Mutating a nanobody against Syntaxin 17

The target was Syntaxin 17: MSEDEERVKLRRVEPAIQKFIKVVIPTDLERLRKHQINIEKYQRCRLWDRLHAEHIHAGRTVQQLRSNIQQMEKLCLKVHTDDRGVLKRMMDPVKEAASGAIAEFLQLHLQSAEELKNQFNDDGTSLQSPLTRSMTIGEHSGY

The starting binder was a nanobody: DVQLQASGGGSVQAGGSLRLSCVASQNIGGFALMGWYRQVPGSQRERVALISRRGTSIAGSVEGRFTISRDNAKNSIYLQMNNLKPEDSAVYYCRAITLDDYWGQGTQVTVSS

Here is the predicted structure of the unmutated complex.
Amino acid sequence: MSEDEERVKLRRVEPAIQKFIKVVIPTDLERLRKHQINIEKYQRCRLWDRLHAEHIHAGRTVQQLRSNIQQMEKLCLKVHTDDRGVLKRMMDPVKEAASGAIAEFLQLHLQSAEELKNQFNDDGTSLQSPLTRSMTIGEHSGY
Amino acid sequence: DVQLQASGGGSVQAGGSLRLSCVASQNIGGFALMGWYRQVPGSQRERVALISRRGTSIAGSVEGRFTISRDNAKNSIYLQMNNLKPEDSAVYYCRAITLDDYWGQGTQVTVSS
């Protein structure tokens, strides 16, 4: 059984990859952008319960974004090796946008964790909510 | 795969300075979140400093003494550590987060009284 019989042509997978690039991943990115706007607002307004909930929702959006990128990359691997370069060049801009959005969210997430610790230490009655570790970033803040 | 090599650790007297370097084996992009963490045996790793396109953040315990910087042409970040104290003694790790999460091997910093 030849390798060519197990690989699909570029033409067959390109429409699915274009859907990830133009629709699926941009939808995740817009959702994450809205979460970040809310996080900044709730932090500034000291709305701690809303801030905590928004971090949870943003974390789930980050996990969905990573999963969608992984699925898109798996489609790329089904294509013959000679055609993968074209698909990688198509995917690079949206992967770069996703990496930047994740980096910005993580930085906001860590700043929020420090603020919650400060409130707990200040009066002992402040709301302390565990920051989720379900995000697969592997970050363990001083929390 | 991306490898991060941390260097520049050593022994110094309290009040001294050190500069840590972390070099990535490949271009990982200027949009990555990179930073420094430190760990004393028996404790969890503590975030020290982060840098991304949004800017830098420095842990409160070292604010005013430590500075993080980045040179994208060299795939490197740096931690300038001034006015070192014995409590800064630790293994310092660099980290890079893109779509994947990478850690360096660490470099030992020892500050004597």

The site was a largely helical surface. Nanobody L33, L50 and I97 covered the target's A103, L106 and L110, while L99 lay among its I69, K95, A98 and S99. Numbering runs sequentially along each chain, not by an antibody scheme. All structures and binding changes here were computed, not measured. Each mutant was compared with its parent, the best design up to then.

The first mutant was L33→V + T98→G + D101→E. L33 had packed on target A103 and L106, T98 grazed target R66 and S99, and D101 had no lasting partner. The predicted effect was weaker binding. No reliable pose emerged, so the contacts could not say why.

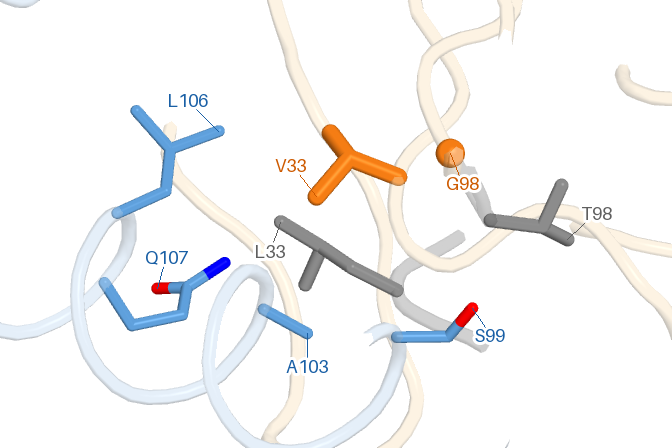
L33→V and T98→G near target S99, A103, L106 and Q107, with old side chains gray, new ones orange and target residues blue. Each close-up shows one of several predicted models, with close polar atoms joined by dashes; the text counts only contacts that most of the models share.

F31→I + T98→I + L99→T + D101→N changed those two CDR3 positions again, along with L99 and with F31, which rested on target E96, S99 and G100. The prediction strongly favored the parent. The pose was uncertain, though a small, polar threonine may have replaced leucine poorly.

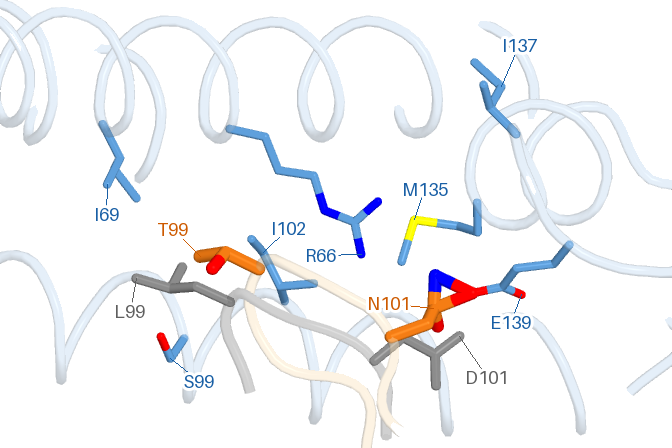
L99→T and D101→N near target R66, I69, S99 and I102.

F31→K exchanged that same aromatic ring for a flexible, charged chain. It had essentially no predicted effect. Lysine kept only the contact with target G100, suggesting that the ring's wider packing contributed little.

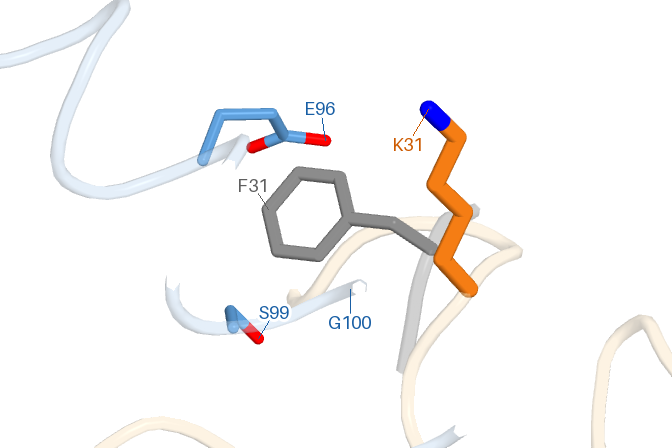
F31→K beside target E96, S99 and G100.

G30→R added a side chain where CDR1 had no steady contact. It left the modelled hold about as it was. The arginine found no partner either, although binder S57 now touched target Q111.

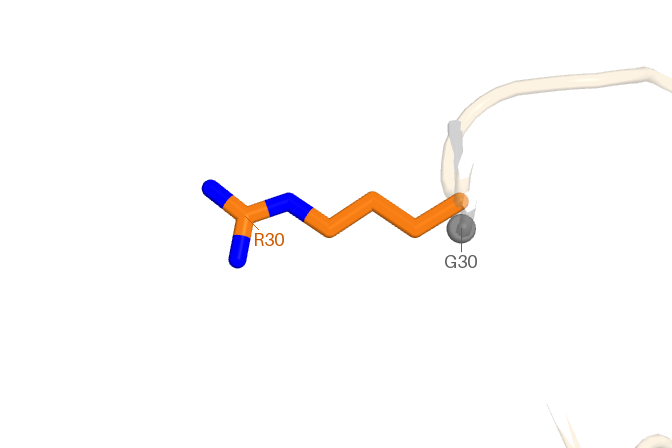
G30→R, with no target residue close enough to draw.

F31→L + L50→V + S52→K + L99→H altered the F31 and L99 contacts, L50's packing on target L110 and S52's hydrogen bond to target Q107. Binding was expected to become much weaker, and the nanobody could not be placed reliably. Lost nonpolar packing or a bulky lysine beside Q107 could each have contributed.

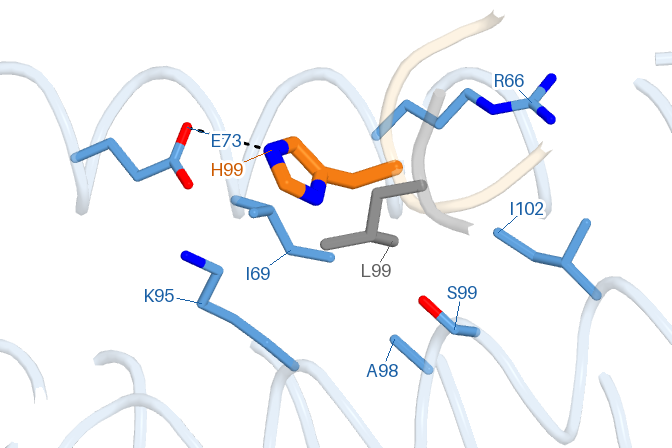
L99→H among target I69, K95, A98 and S99.

Next came F31→Y + R54→H + I97→R + D101→G. R54 had formed a salt bridge with target E40 and leaned on E104, while I97 packed on target L106. The parent had a large predicted advantage. The mutant's pose was unresolved, but putting a charge against leucine was one plausible cost.

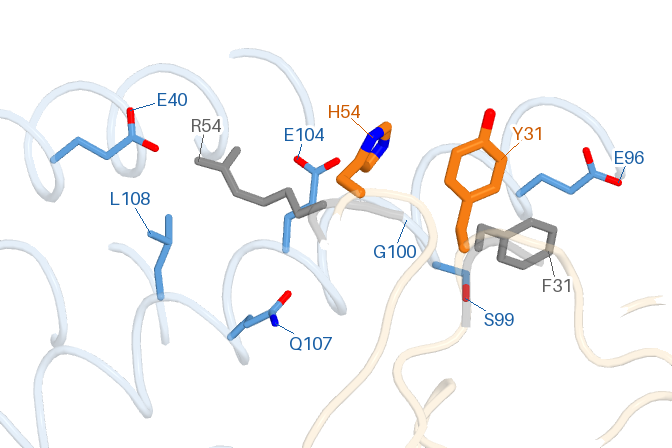
F31→Y and R54→H, laid onto the parent's pose, near target E40, S99, G100 and E104.

R54→K kept the positive charge facing target E40 and E104. The mutation was computed to be roughly neutral. Lysine still packed on E104 but lost the bridge to E40, so that particular pairing appeared dispensable.

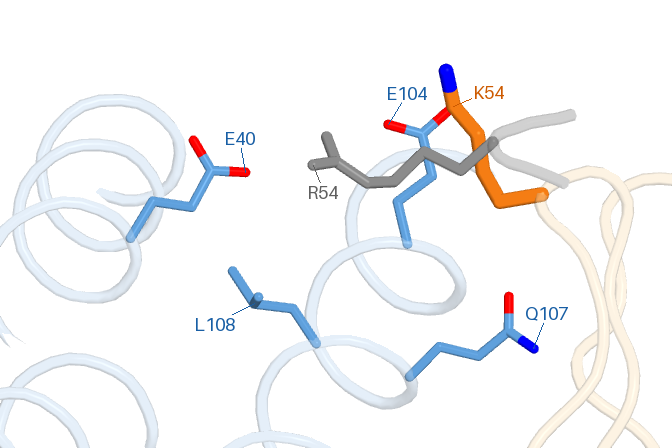
R54→K near target E40, E104 and Q107.

R54→T put a short, uncharged side chain opposite the same glutamates. It loosened the predicted hold and gave no dependable pose. Taken with lysine, this suggested that the acidic patch preferred length, positive charge or both.

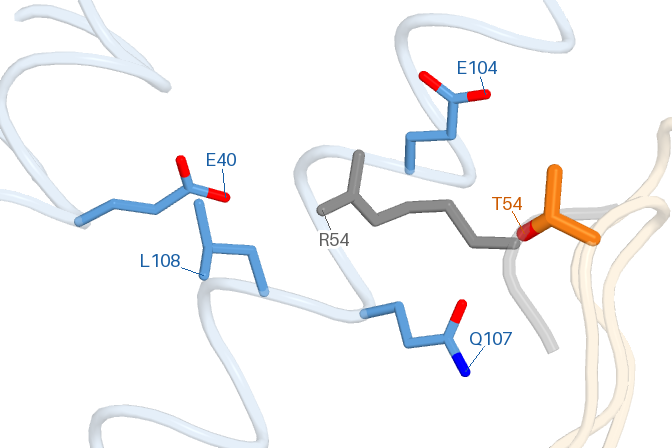
R54→T near target E40, E104 and Q107.

L33→I + S52→D + T98→G changed the residues meeting target A103 and L106, Q107, and R66 and S99, respectively. The computed result was far weaker binding. With the placement uncertain, neither the reshaped leucine nor the new acid could be singled out.

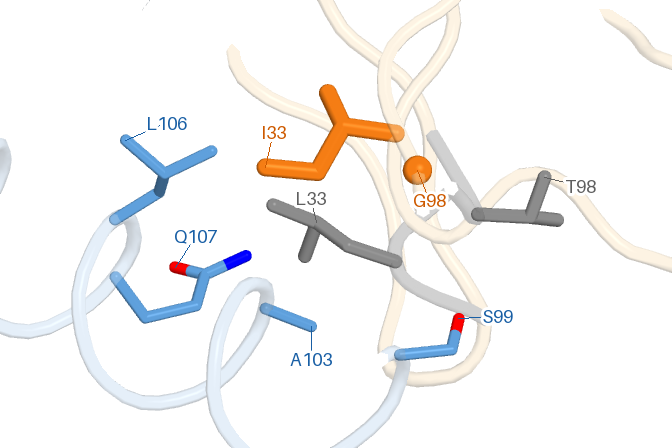
L33→I and T98→G near target S99, A103, L106 and Q107.

L33→V alone shortened the side chain covering target A103 and L106. The calculation put the parent far ahead, and the mutant had no convincing pose. Valine branches close to the backbone and probably could not reach the surface that leucine filled. This also offered an explanation for the first mutant, although that loss had been smaller.

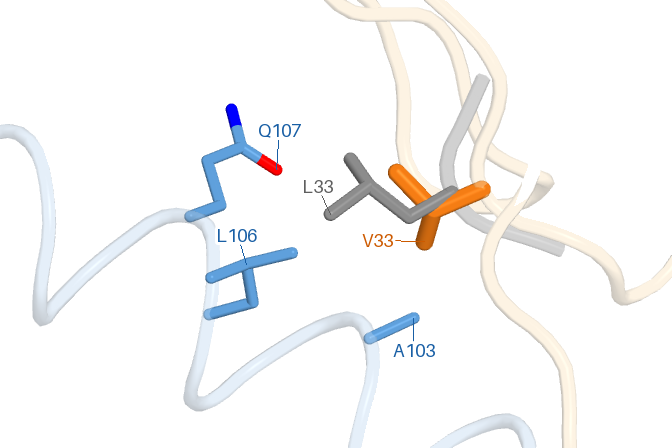
L33→V opposite target A103, L106 and Q107.

F31→R + A32→I + I97→M + L99→N replaced three packing residues together with A32, which only brushed target A103. The combination was predicted to be strongly unfavorable. No trustworthy pose showed why, though asparagine offered little nonpolar surface for target I69.

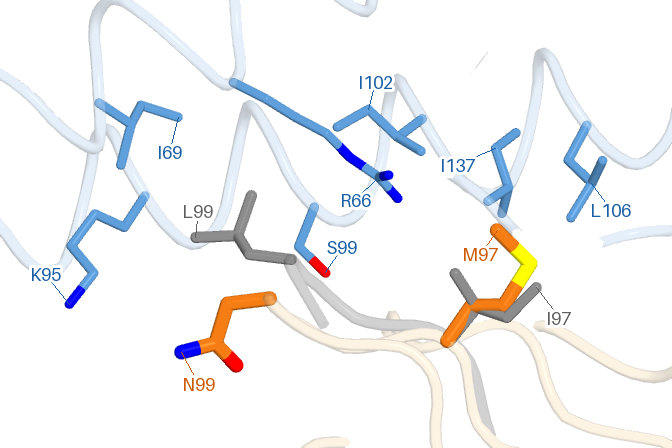
L99→N and I97→M, laid onto the parent's pose, near target I69, K95, S99 and L106.

R54→K + I97→F + L99→W paired the lysine swap with large rings at the contacts on target L106 and I69. The modelled grip became much looser, with no settled pose. Since lysine alone had been tolerated, one or both rings may have fitted badly.

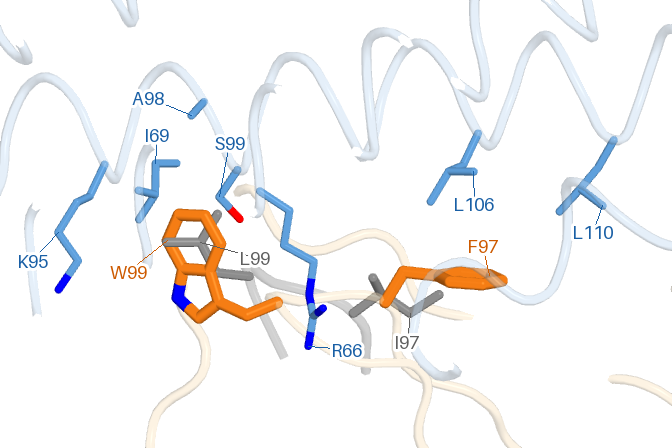
L99→W and I97→F near target I69, K95, S99 and L106.

In G30→R + T98→G + L99→Y + D100→A, only L99 had packed substantially, on target I69, K95, A98 and S99. Binding was predicted to become much stronger, and this mutant became the parent. The pose shifted, and F31 left target E96. Y99 packed on target I69 and K95 and made a backbone hydrogen bond to S99. G98 made another to target R66, which A100 just grazed, while R30 still had no steady partner. Glycine's flexibility may have let CDR3 settle around the tyrosine, but no single mutation could take the credit.

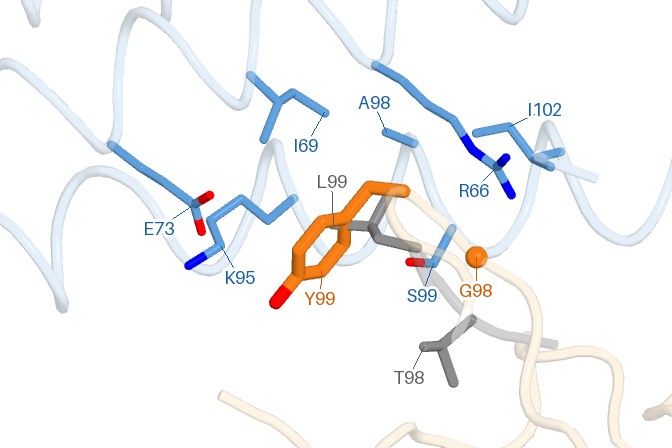
L99→Y and T98→G near target R66, I69, K95 and S99.

A32→P replaced the alanine that skimmed target A103. The predicted advantage went to the mutant, which was carried forward. Proline packed on target S99 and A103, although binder L33 lost a contact with target Q107. The compact ring probably added snug packing and may have stiffened CDR1.

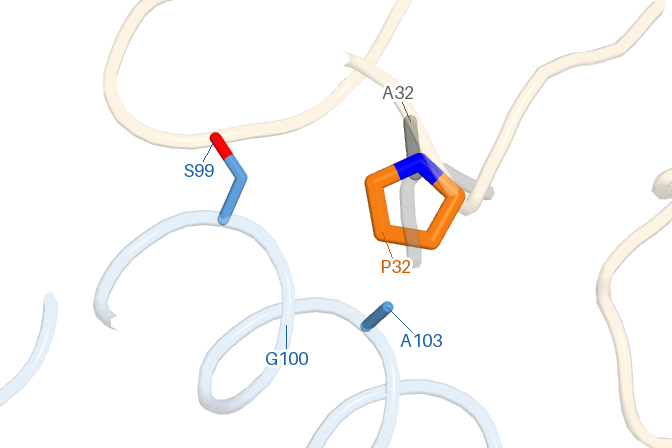
A32→P against target S99, G100 and A103.

G29→R + R54→K + S57→D followed. G29 had no regular partner, R54 now formed a salt bridge with target E104, and S57 scarcely reached target L110. The set was computed to be favorable and became the parent. K54 kept the bridge, D57 packed on L110, and R29 made no steady contact. The added packing may have helped, but aspartate is an unusual partner for leucine and was never tested alone.

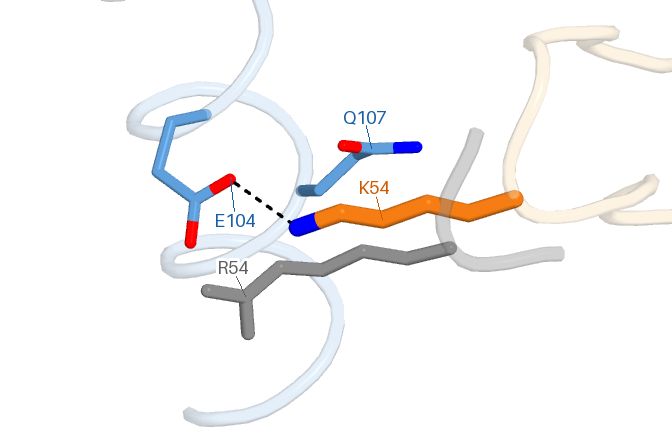
R54→K beside target E104 and Q107.

Y99→F removed only the hydroxyl from the residue packed on target I69 and K95. It left the predicted hold looser. Phenylalanine retained that packing and the backbone bond to target S99, so the contacts did not explain the loss, though the hydroxyl apparently mattered.

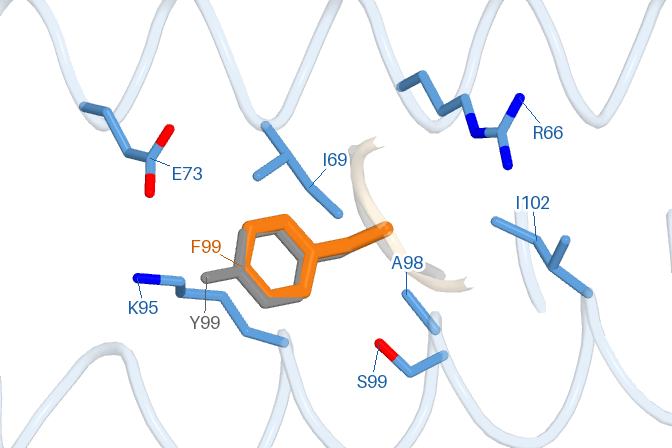
Y99→F among target I69, E73, K95 and S99.

D57→S + I97→V + Y99→S shrank the side chains on target L110, L106, and I69 and K95, respectively. The expected effect was much weaker binding. S57 lost L110, while V97 kept L106. S99 of the binder touched target I69 and made backbone bonds to target R66 and S99, but no longer packed on K95. Binder R95 also lost its bond to the backbone of target Y143. Reduced packing was a likely cause, though its share at each position was unknown.

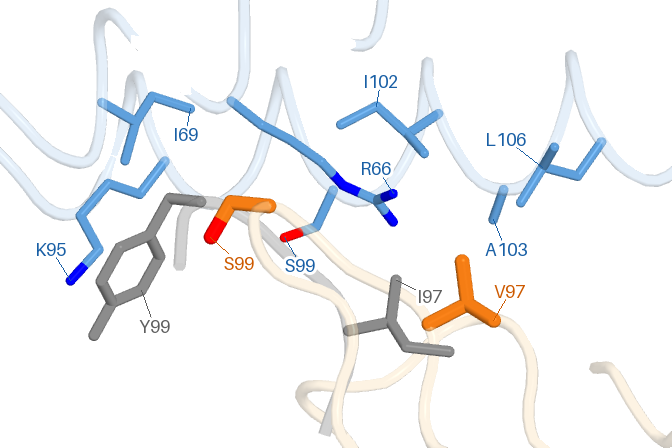
Y99→S and I97→V near target R66, I69, K95 and L106.

The best design carried G29→R + G30→R + A32→P + R54→K + S57→D + T98→G + L99→Y + D100→A, and was predicted to bind far better than the start, with a confidently modelled interface: DVQLQASGGGSVQAGGSLRLSCVASQNIRRFPLMGWYRQVPGSQRERVALISRKGTDIAGSVEGRFTISRDNAKNSIYLQMNNLKPEDSAVYYCRAIGYADYWGQGTQVTVSS

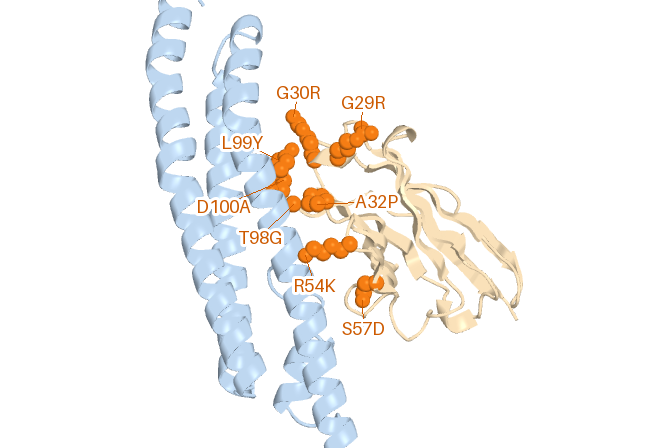
The final complex, with the target pale blue, the binder pale orange and side chains changed from the start as orange spheres.

The predictions favored a nonpolar core on target A103 and L106, supplied by binder L33 and I97, with P32 beside target S99. In CDR3 they favored tyrosine at 99 against target I69 and K95, accompanied by G98 bonding through the backbone to target R66. Around that core, the best design had S52 hydrogen-bonded to target Q107, D57 on L110, and a long, positive side chain at 54 facing E104. Binder position 31 tolerated lysine, and R30 alone made little difference.

The clearest things to avoid, by these predictions, were shortening L33, putting threonine at 54 and removing the hydroxyl of Y99. Changes to I97 appeared only in losing combinations, so the case for keeping it was less direct. Extra positive charge also deserved caution, since binder R30 and R95 already lay near the like charges of target K95 and R66.